A helical minibinder against a cupin domain-containing protein

The binder covers a patch of short strands and loops, together with part of the C-terminal tail, on a cupin domain-containing protein from Micrococcales. All structures here are computer models, and the effects on binding are predicted from them, not measured.

Target sequence: MRVVTLPRRRIEAFASSGVVMDFLPTVTGGRTGVRLARIDAGGTLGRHRAPTRQMFAVVEGTGVVSTTGYPDVVVGVGQAVLWEPGEDHETRAGTAMLVAVVELDGDLELGPEHVLGEVPGPS

Starting binder, 72 residues: KEFTEKEKAYAKFYRNQLRTLLKEMKKAFADGSADEAIAEAEKILEKAEKSEDPAEIKKALSSILKRFRRAQ

The two are predicted to dock like this:
Amino acid sequence: MRVVTLPRRRIEAFASSGVVMDFLPTVTGGRTGVRLARIDAGGTLGRHRAPTRQMFAVVEGTGVVSTTGYPDVVVGVGQAVLWEPGEDHETRAGTAMLVAVVELDGDLELGPEHVLGEVPGPS
Amino acid sequence: KEFTEKEKAYAKFYRNQLRTLLKEMKKAFADGSADEAIAEAEKILEKAEKSEDPAEIKKALSSILKRFRRAQ
Repeated sequence: MRVVTLPRRRIEAFASSGVVMDFLPTVTGGRTGVRLARIDAGGTLGRHRAPTRQMFAVVEGTGVVSTTGYPDVVVGVGQAVLWEPGEDHETRAGTAMLVAVVELDGDLELGPEHVLGEVPGPS
Repeated sequence: KEFTEKEKAYAKFYRNQLRTLLKEMKKAFADGSADEAIAEAEKILEKAEKSEDPAEIKKALSSILKRFRRAQ
């Protein structure tokens, strides 16, 4: 399990205004599924095993992710959690949350602007 | 009780998580809709700031979430 801070840019190209973009890691190869999860304030996305590599990118809100073998981590807007296949995890929403959920069997390409958070490893 | 360096690092990490959580919850509920939950969460954080026990501080995260859930 890793946490990444997504690069965020204001977009002014093409006469754009009022646009801010978070840049998720590029997904290459394999099969990719993308979903949006909406979690009410105080809701829980119940504990389950990641069937594939998973990116859990927070679009709105704040919650706590619990991954077996890792400390609990608070995640919010502009952060993503990266799970490897087999990692057992759950999410508890503090506020209402909107999350982009990307499941893949290919690769994630972390760019130089994707900053990995320090999360203590398994004890 | 004496805690290991790894346990102290976990405790420090968890205290930072508590501070972040409370900050975001206070911002999200600044309209006054969760004032009692905020007040309770601040007491939980105050106690956890004095702790070197990562398990105690982990429980504090869950307790804060529970207070805000009850306020809904």

Binder helix 1 runs from the target's tail (Val119 to Ser123) across its Pro71 to Val74 segment and on to Thr62 and Thr95. Helix 3 meets target Val64, Arg92 and Gly42. Each step mutates the parent sequence, meaning the best binder so far, and is compared with it. Mutations carry forward only when the variant ranks higher.

Step 1 combines Y14F with K58P and ranks far lower. In the parent sequence, Tyr14 rests against target Pro71 and Asp72 and hydrogen-bonds to the Asp72 backbone, while Lys58 only grazes that aspartate. The variant cannot be placed reliably. Phenylalanine lacks the tyrosine hydroxyl and proline may distort helix 3, so either could be responsible.

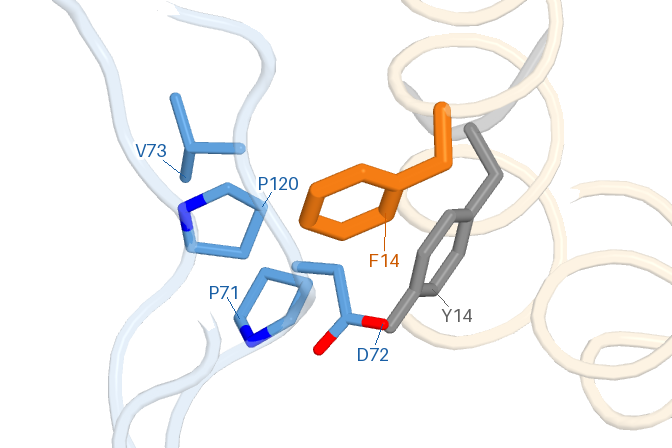
Y14F overlaid on the parent pose near target Pro71 and Asp72, with the old side chain gray, the new one orange and target residues blue. Dashes in these pictures mark polar contacts in a single prediction; the discussion ignores those that don't recur across predictions.

With F13L and E24I in step 2, predicted affinity falls sharply. Binder Phe13 lies among target Pro71, Val73, Val119 and Pro120, and binder Glu24 touches Thr62. The variant sits differently: its Leu13 retains only Pro120, and its Ile24 meets target Leu110 and Gly111. Leucine may be too small to span the hydrophobic patch, although the mutations are not separated.

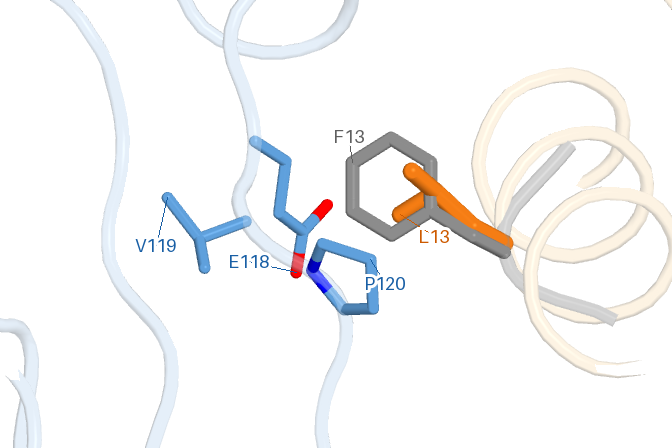
F13L near target Val119 and Pro120, with the old binder superimposed on the new pose.

Step 3, K6I with Y10M, is predicted to impair binding severely. Near the start of helix 1, Lys6 contacts target Ser123, and Tyr10 lies against target Pro71 and Pro120 while hydrogen-bonding to the Gly121 backbone. No dependable binding mode emerges after the change. Aromatic rings stack well on proline, and flexible methionine is probably a poor substitute.

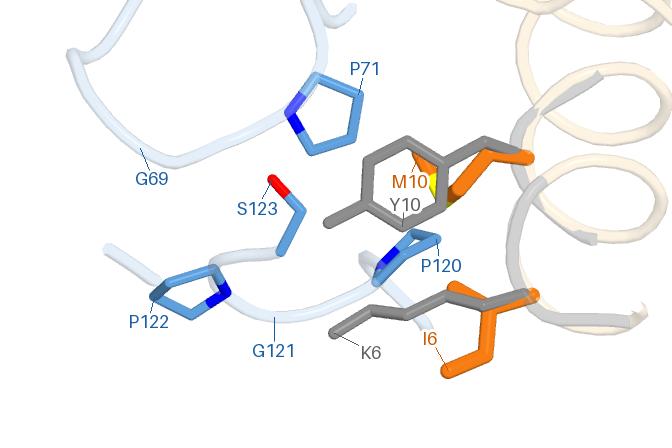
Y10M and K6I overlaid on the parent pose, with target Pro71, Pro120 and Ser123.

Step 4 makes L65M and R69H in helix 3 and ranks much lower. Binder Met65 keeps the leucine's contacts with target Val64 and Arg92 and adds Ala93 and Gly94. Binder His69 touches target Gly42, as the arginine does. These contacts do not explain the decline, and they show that a wider footprint need not rank higher.

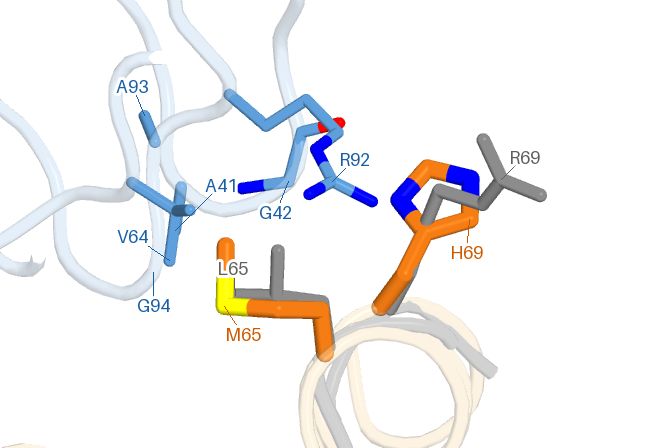
L65M and R69H among target Gly42, Val64, Arg92, Ala93 and Gly94.

In step 5, Y10Q and M25Y are expected to reduce affinity greatly. The first takes the binder's ring away from target Pro71 and Pro120. The second puts a bulky ring where binder Met25 fits against target Gly94 and Thr95. Lost stacking and crowding are both plausible, but the modelled complex is too uncertain to distinguish them.

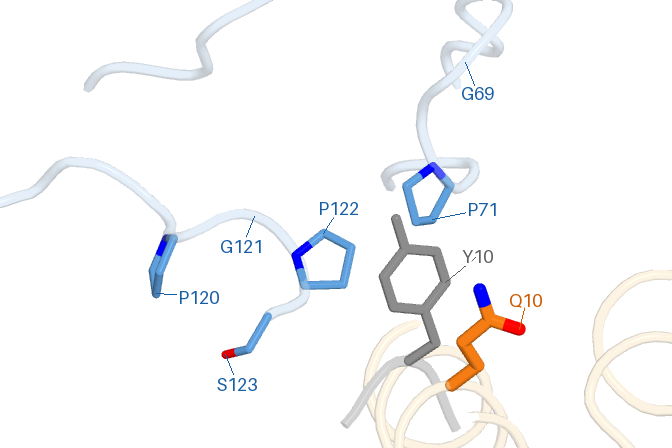
Y10Q beside target Pro71, Pro120 and Gly121.

E24P and Q72N, in step 6, rank lower. Binder Pro24 still contacts target Thr62, and binder Gln17 gains packing against Val74. The binder's terminal residue, which brushes target Ala41 as glutamine, has no stable partner as asparagine. With so little contact lost, a likely cause is proline inside helix 1, since it cannot donate a backbone hydrogen bond.

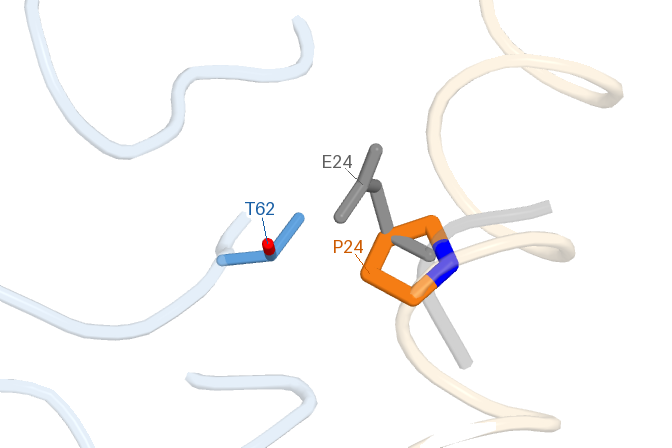
E24P next to target Thr62.

Step 7 introduces S62Q and L65Y, and predicted affinity falls steeply. In helix 3 of the parent sequence, Ser62 hydrogen-bonds to target Arg92, and Leu65 sits against target Val64 and Arg92. The variant has no well-defined position. Both replacements are larger and may hold the helix away from these strands.

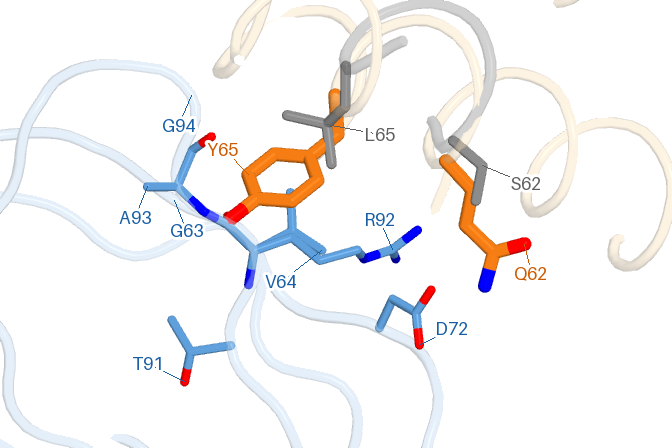
L65Y and S62Q overlaid on the parent pose, facing target Val64 and Arg92.

The step 8 pair, Y14R and L65V, ranks far lower and yields no trustworthy complex. Arginine removes the binder's aromatic contact with target Pro71 and Asp72. Valine is shorter than leucine and less favorable in a helix, so it may fall short of target Val64 and Arg92. Both contacting helices change at once, leaving the cause open.

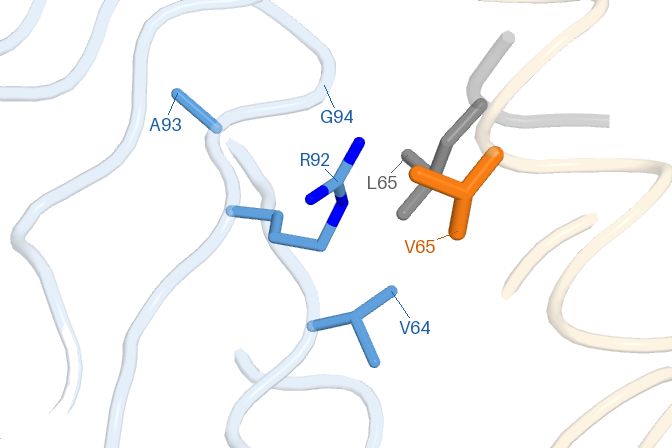
L65V opposite target Val64 and Arg92.

Step 9, Q17M with T20W, is predicted to impair binding strongly. Binder Gln17 hydrogen-bonds to the backbone of target Val74, and binder Thr20 leans on the same valine a helical turn later. The variant's contacts cannot be assigned with confidence. Methionine cannot replace the amide's bond, and tryptophan may be too large beside this strand.

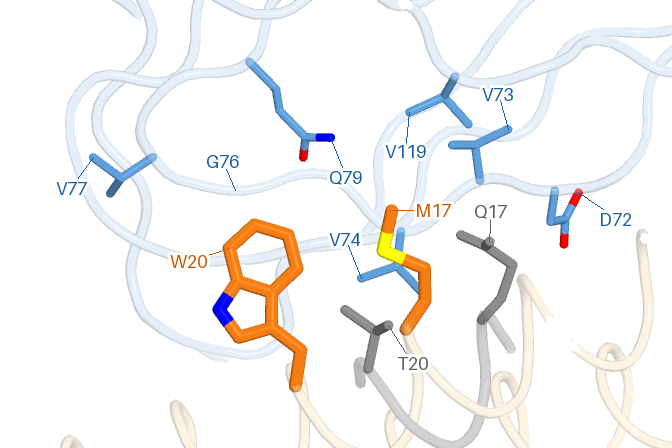
T20W and Q17M along target Val73, Val74 and Gln79.

For Y10S and F29L in step 10, predicted affinity falls by a wide margin, and the binder's placement becomes uncertain. Serine is too small to cover target Pro71 and Pro120 as tyrosine does. Binder Phe29 only skims target Thr95, making position 10 the likelier cause, although an effect on the binder's own fold is possible.

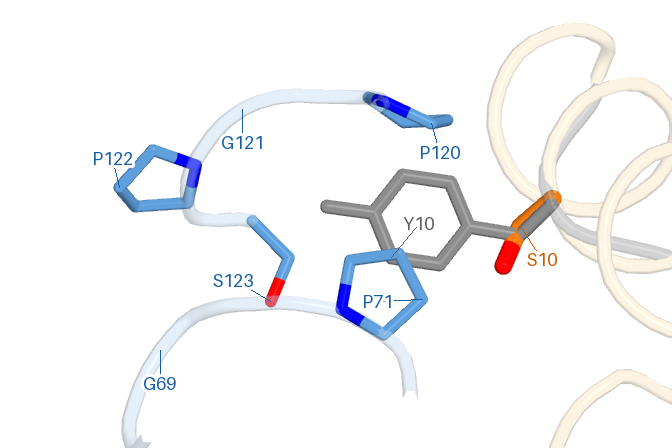
Y10S overlaid on the parent pose near target Pro71 and Pro120.

Step 11 combines Y10W with F68M and ranks higher. Binder Trp10 gives up the bond to target Gly121, but keeps Pro71 and Pro120 and extends over Gly69 and Tyr70. In helix 3, Met68 reaches target Thr62 and Gly94, whereas Phe68 has no lasting contact. Binder Leu65 also gains Gly94, while binder Met25 and Ala28 lose their hold on the loop carrying Gly94 and Thr95. The broader ring and the flexible methionine may each fit the surface better, and both enter the parent sequence.

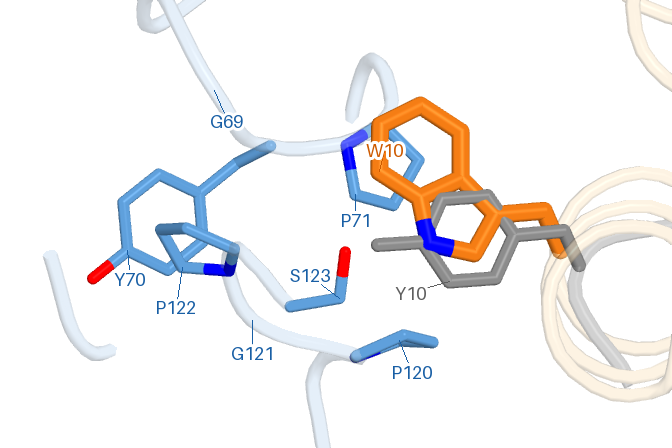
Y10W with target Gly69, Tyr70, Pro71 and Pro120.

With T20K and Q72N in step 12, predicted affinity rises. Binder Lys20 retains the threonine's packing against target Val74 and adds hydrogen bonds to its backbone and to Gln79, probably because the long chain carries an amine within reach. Binder Asn72 touches target Ala41, as the glutamine does, and bonds to the Gly94 backbone. Nearby, binder Arg69 gains bonds to target Thr44 and the backbones of Gly42 and Ala93. Binder Leu61, Ser62 and Leu65 lose interactions with Val64, Arg92 and Gly94, respectively. Both mutations carry forward. Their shares are unknown, but the presence of Q72N here supports proline as the problem in step 6.

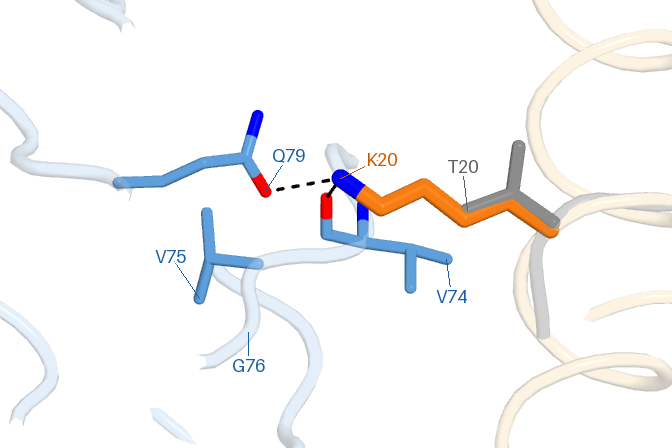
T20K beside target Val74 and Gln79.

Step 13 makes Q17L and L21M, which are expected to reduce affinity substantially. Both binder positions face target Val74, with Gln17 bonding to its backbone and Leu21 supplying nonpolar contact. The variant finds no convincing arrangement. As in step 9, a nonpolar residue at position 17 may leave a target backbone group covered but without a partner.

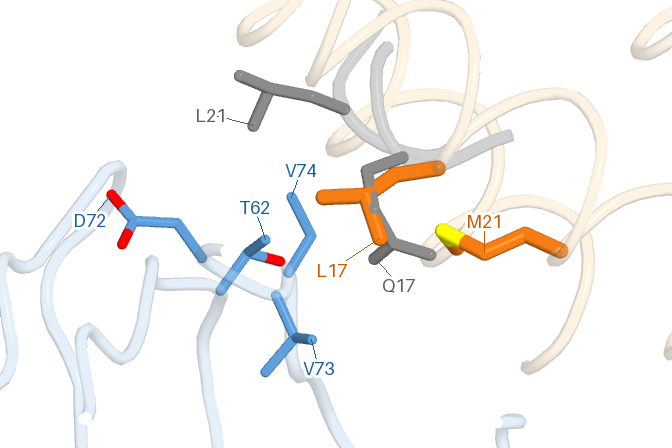
Q17L and L21M near target Thr62, Val73 and Val74.

In step 14, K20N with L61A ranks far lower. Binder Asn20 hardly reaches target Val74 and loses the lysine's bonds to that residue and Gln79. Binder Ala61 drops the leucine's faint contacts with target Val64, Asp72 and Val74. Elsewhere on the binder, Ser62 regains its bond to Arg92, but Met68 leaves Thr62 and Arg69 loses its bonds to Thr44 and Ala93. The shorter side chains appear to loosen the fit of both helices.

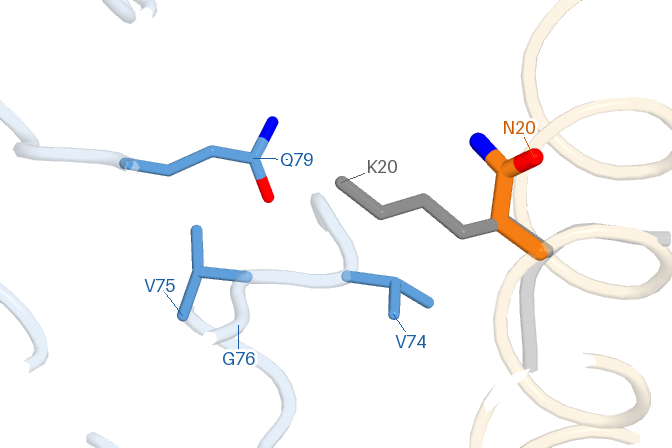
K20N with target Val74 and Gln79.

Step 15, W10H with N72Q, is predicted to impair binding. Binder His10 contacts target Pro120 and Ser123 but no longer covers Gly69, Tyr70 or Pro71. Binder Gln72 preserves the asparagine's interactions with target Ala41 and Gly94, while binder Met68 loses Thr62. The smaller, more polar ring at position 10 is therefore the more probable cause.

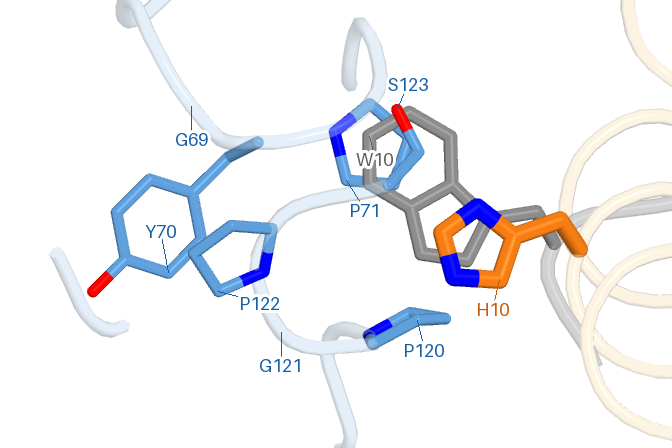
W10H among target Gly69, Tyr70, Pro71, Pro120 and Ser123.

F13Y and S62T in step 16 leave predicted affinity essentially unchanged. Binder Tyr13 occupies the same patch as phenylalanine, formed by target Pro71, Val73, Val119 and Pro120, suggesting room for a hydroxyl. Binder position 62 remains only in marginal contact with target Arg92. A new hydrogen bond from binder Lys6 to target Ser123 brings no evident net benefit, and the parent sequence is retained.

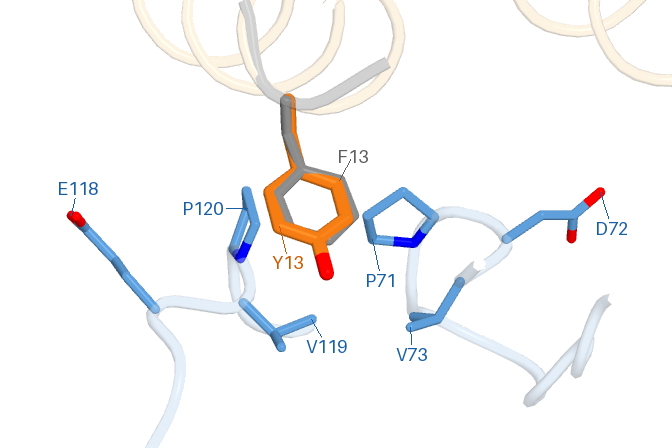
F13Y against target Pro71, Val73, Val119 and Pro120.

Step 17 pairs K6T with Q17E and ranks much lower, with no reliable placement on the target. Threonine may be too short to reach target Ser123. Glutamate matches glutamine in size but, when charged, cannot donate a hydrogen bond to the target Val74 backbone, and it may be repelled by target Asp72.

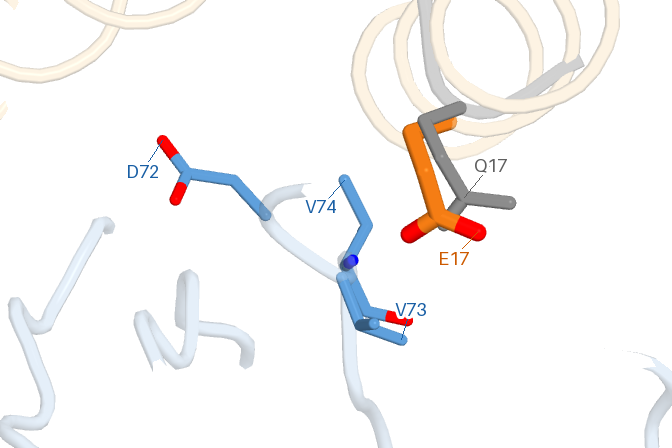
Q17E overlaid on the parent pose beside target Asp72, Val73 and Val74.

The best design is that of step 12, carrying Y10W, T20K, F68M and Q72N. It ranks far higher than the starting binder, and its interface is predicted with confidence.

Final sequence: KEFTEKEKAWAKFYRNQLRKLLKEMKKAFADGSADEAIAEAEKILEKAEKSEDPAEIKKALSSILKRMRRAN

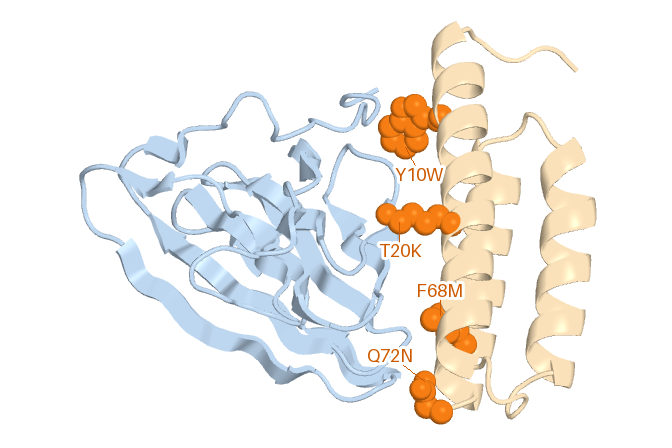
The final complex, with the target pale blue, the binder pale orange and the side chains that differ from the start shown as orange spheres.

The predictions favor a binder that combines aromatic cover of the target's prolines with hydrogen bonds to its exposed backbone. On helix 1, this means tryptophan at position 10 spanning target Pro71 and Pro120, phenylalanine or tyrosine at 13 on the adjoining hydrophobic patch, and tyrosine at 14 reaching the target Asp72 backbone. Around target Val74, the favored set is a glutamine amide at 17, a long lysine donor at 20 and a nonpolar leucine at 21, with binder Glu24 meeting target Thr62. On helix 3, it is leucine at 65 against target Val64 and Arg92, flexible methionine at 68 against Thr62 and Gly94, and arginine at 69 bonding to Gly42, Thr44 and Ala93. Either asparagine or glutamine at binder position 72 can reach target Gly94.

The predictions disfavor prolines within the helices, smaller or nonaromatic residues at binder positions 10 and 13, loss of tyrosine at 14, nonpolar or acidic residues at 17, a shorter replacement for lysine at 20, and substitutions at 65. Because every step changes two residues, these preferences for individual positions remain inferences.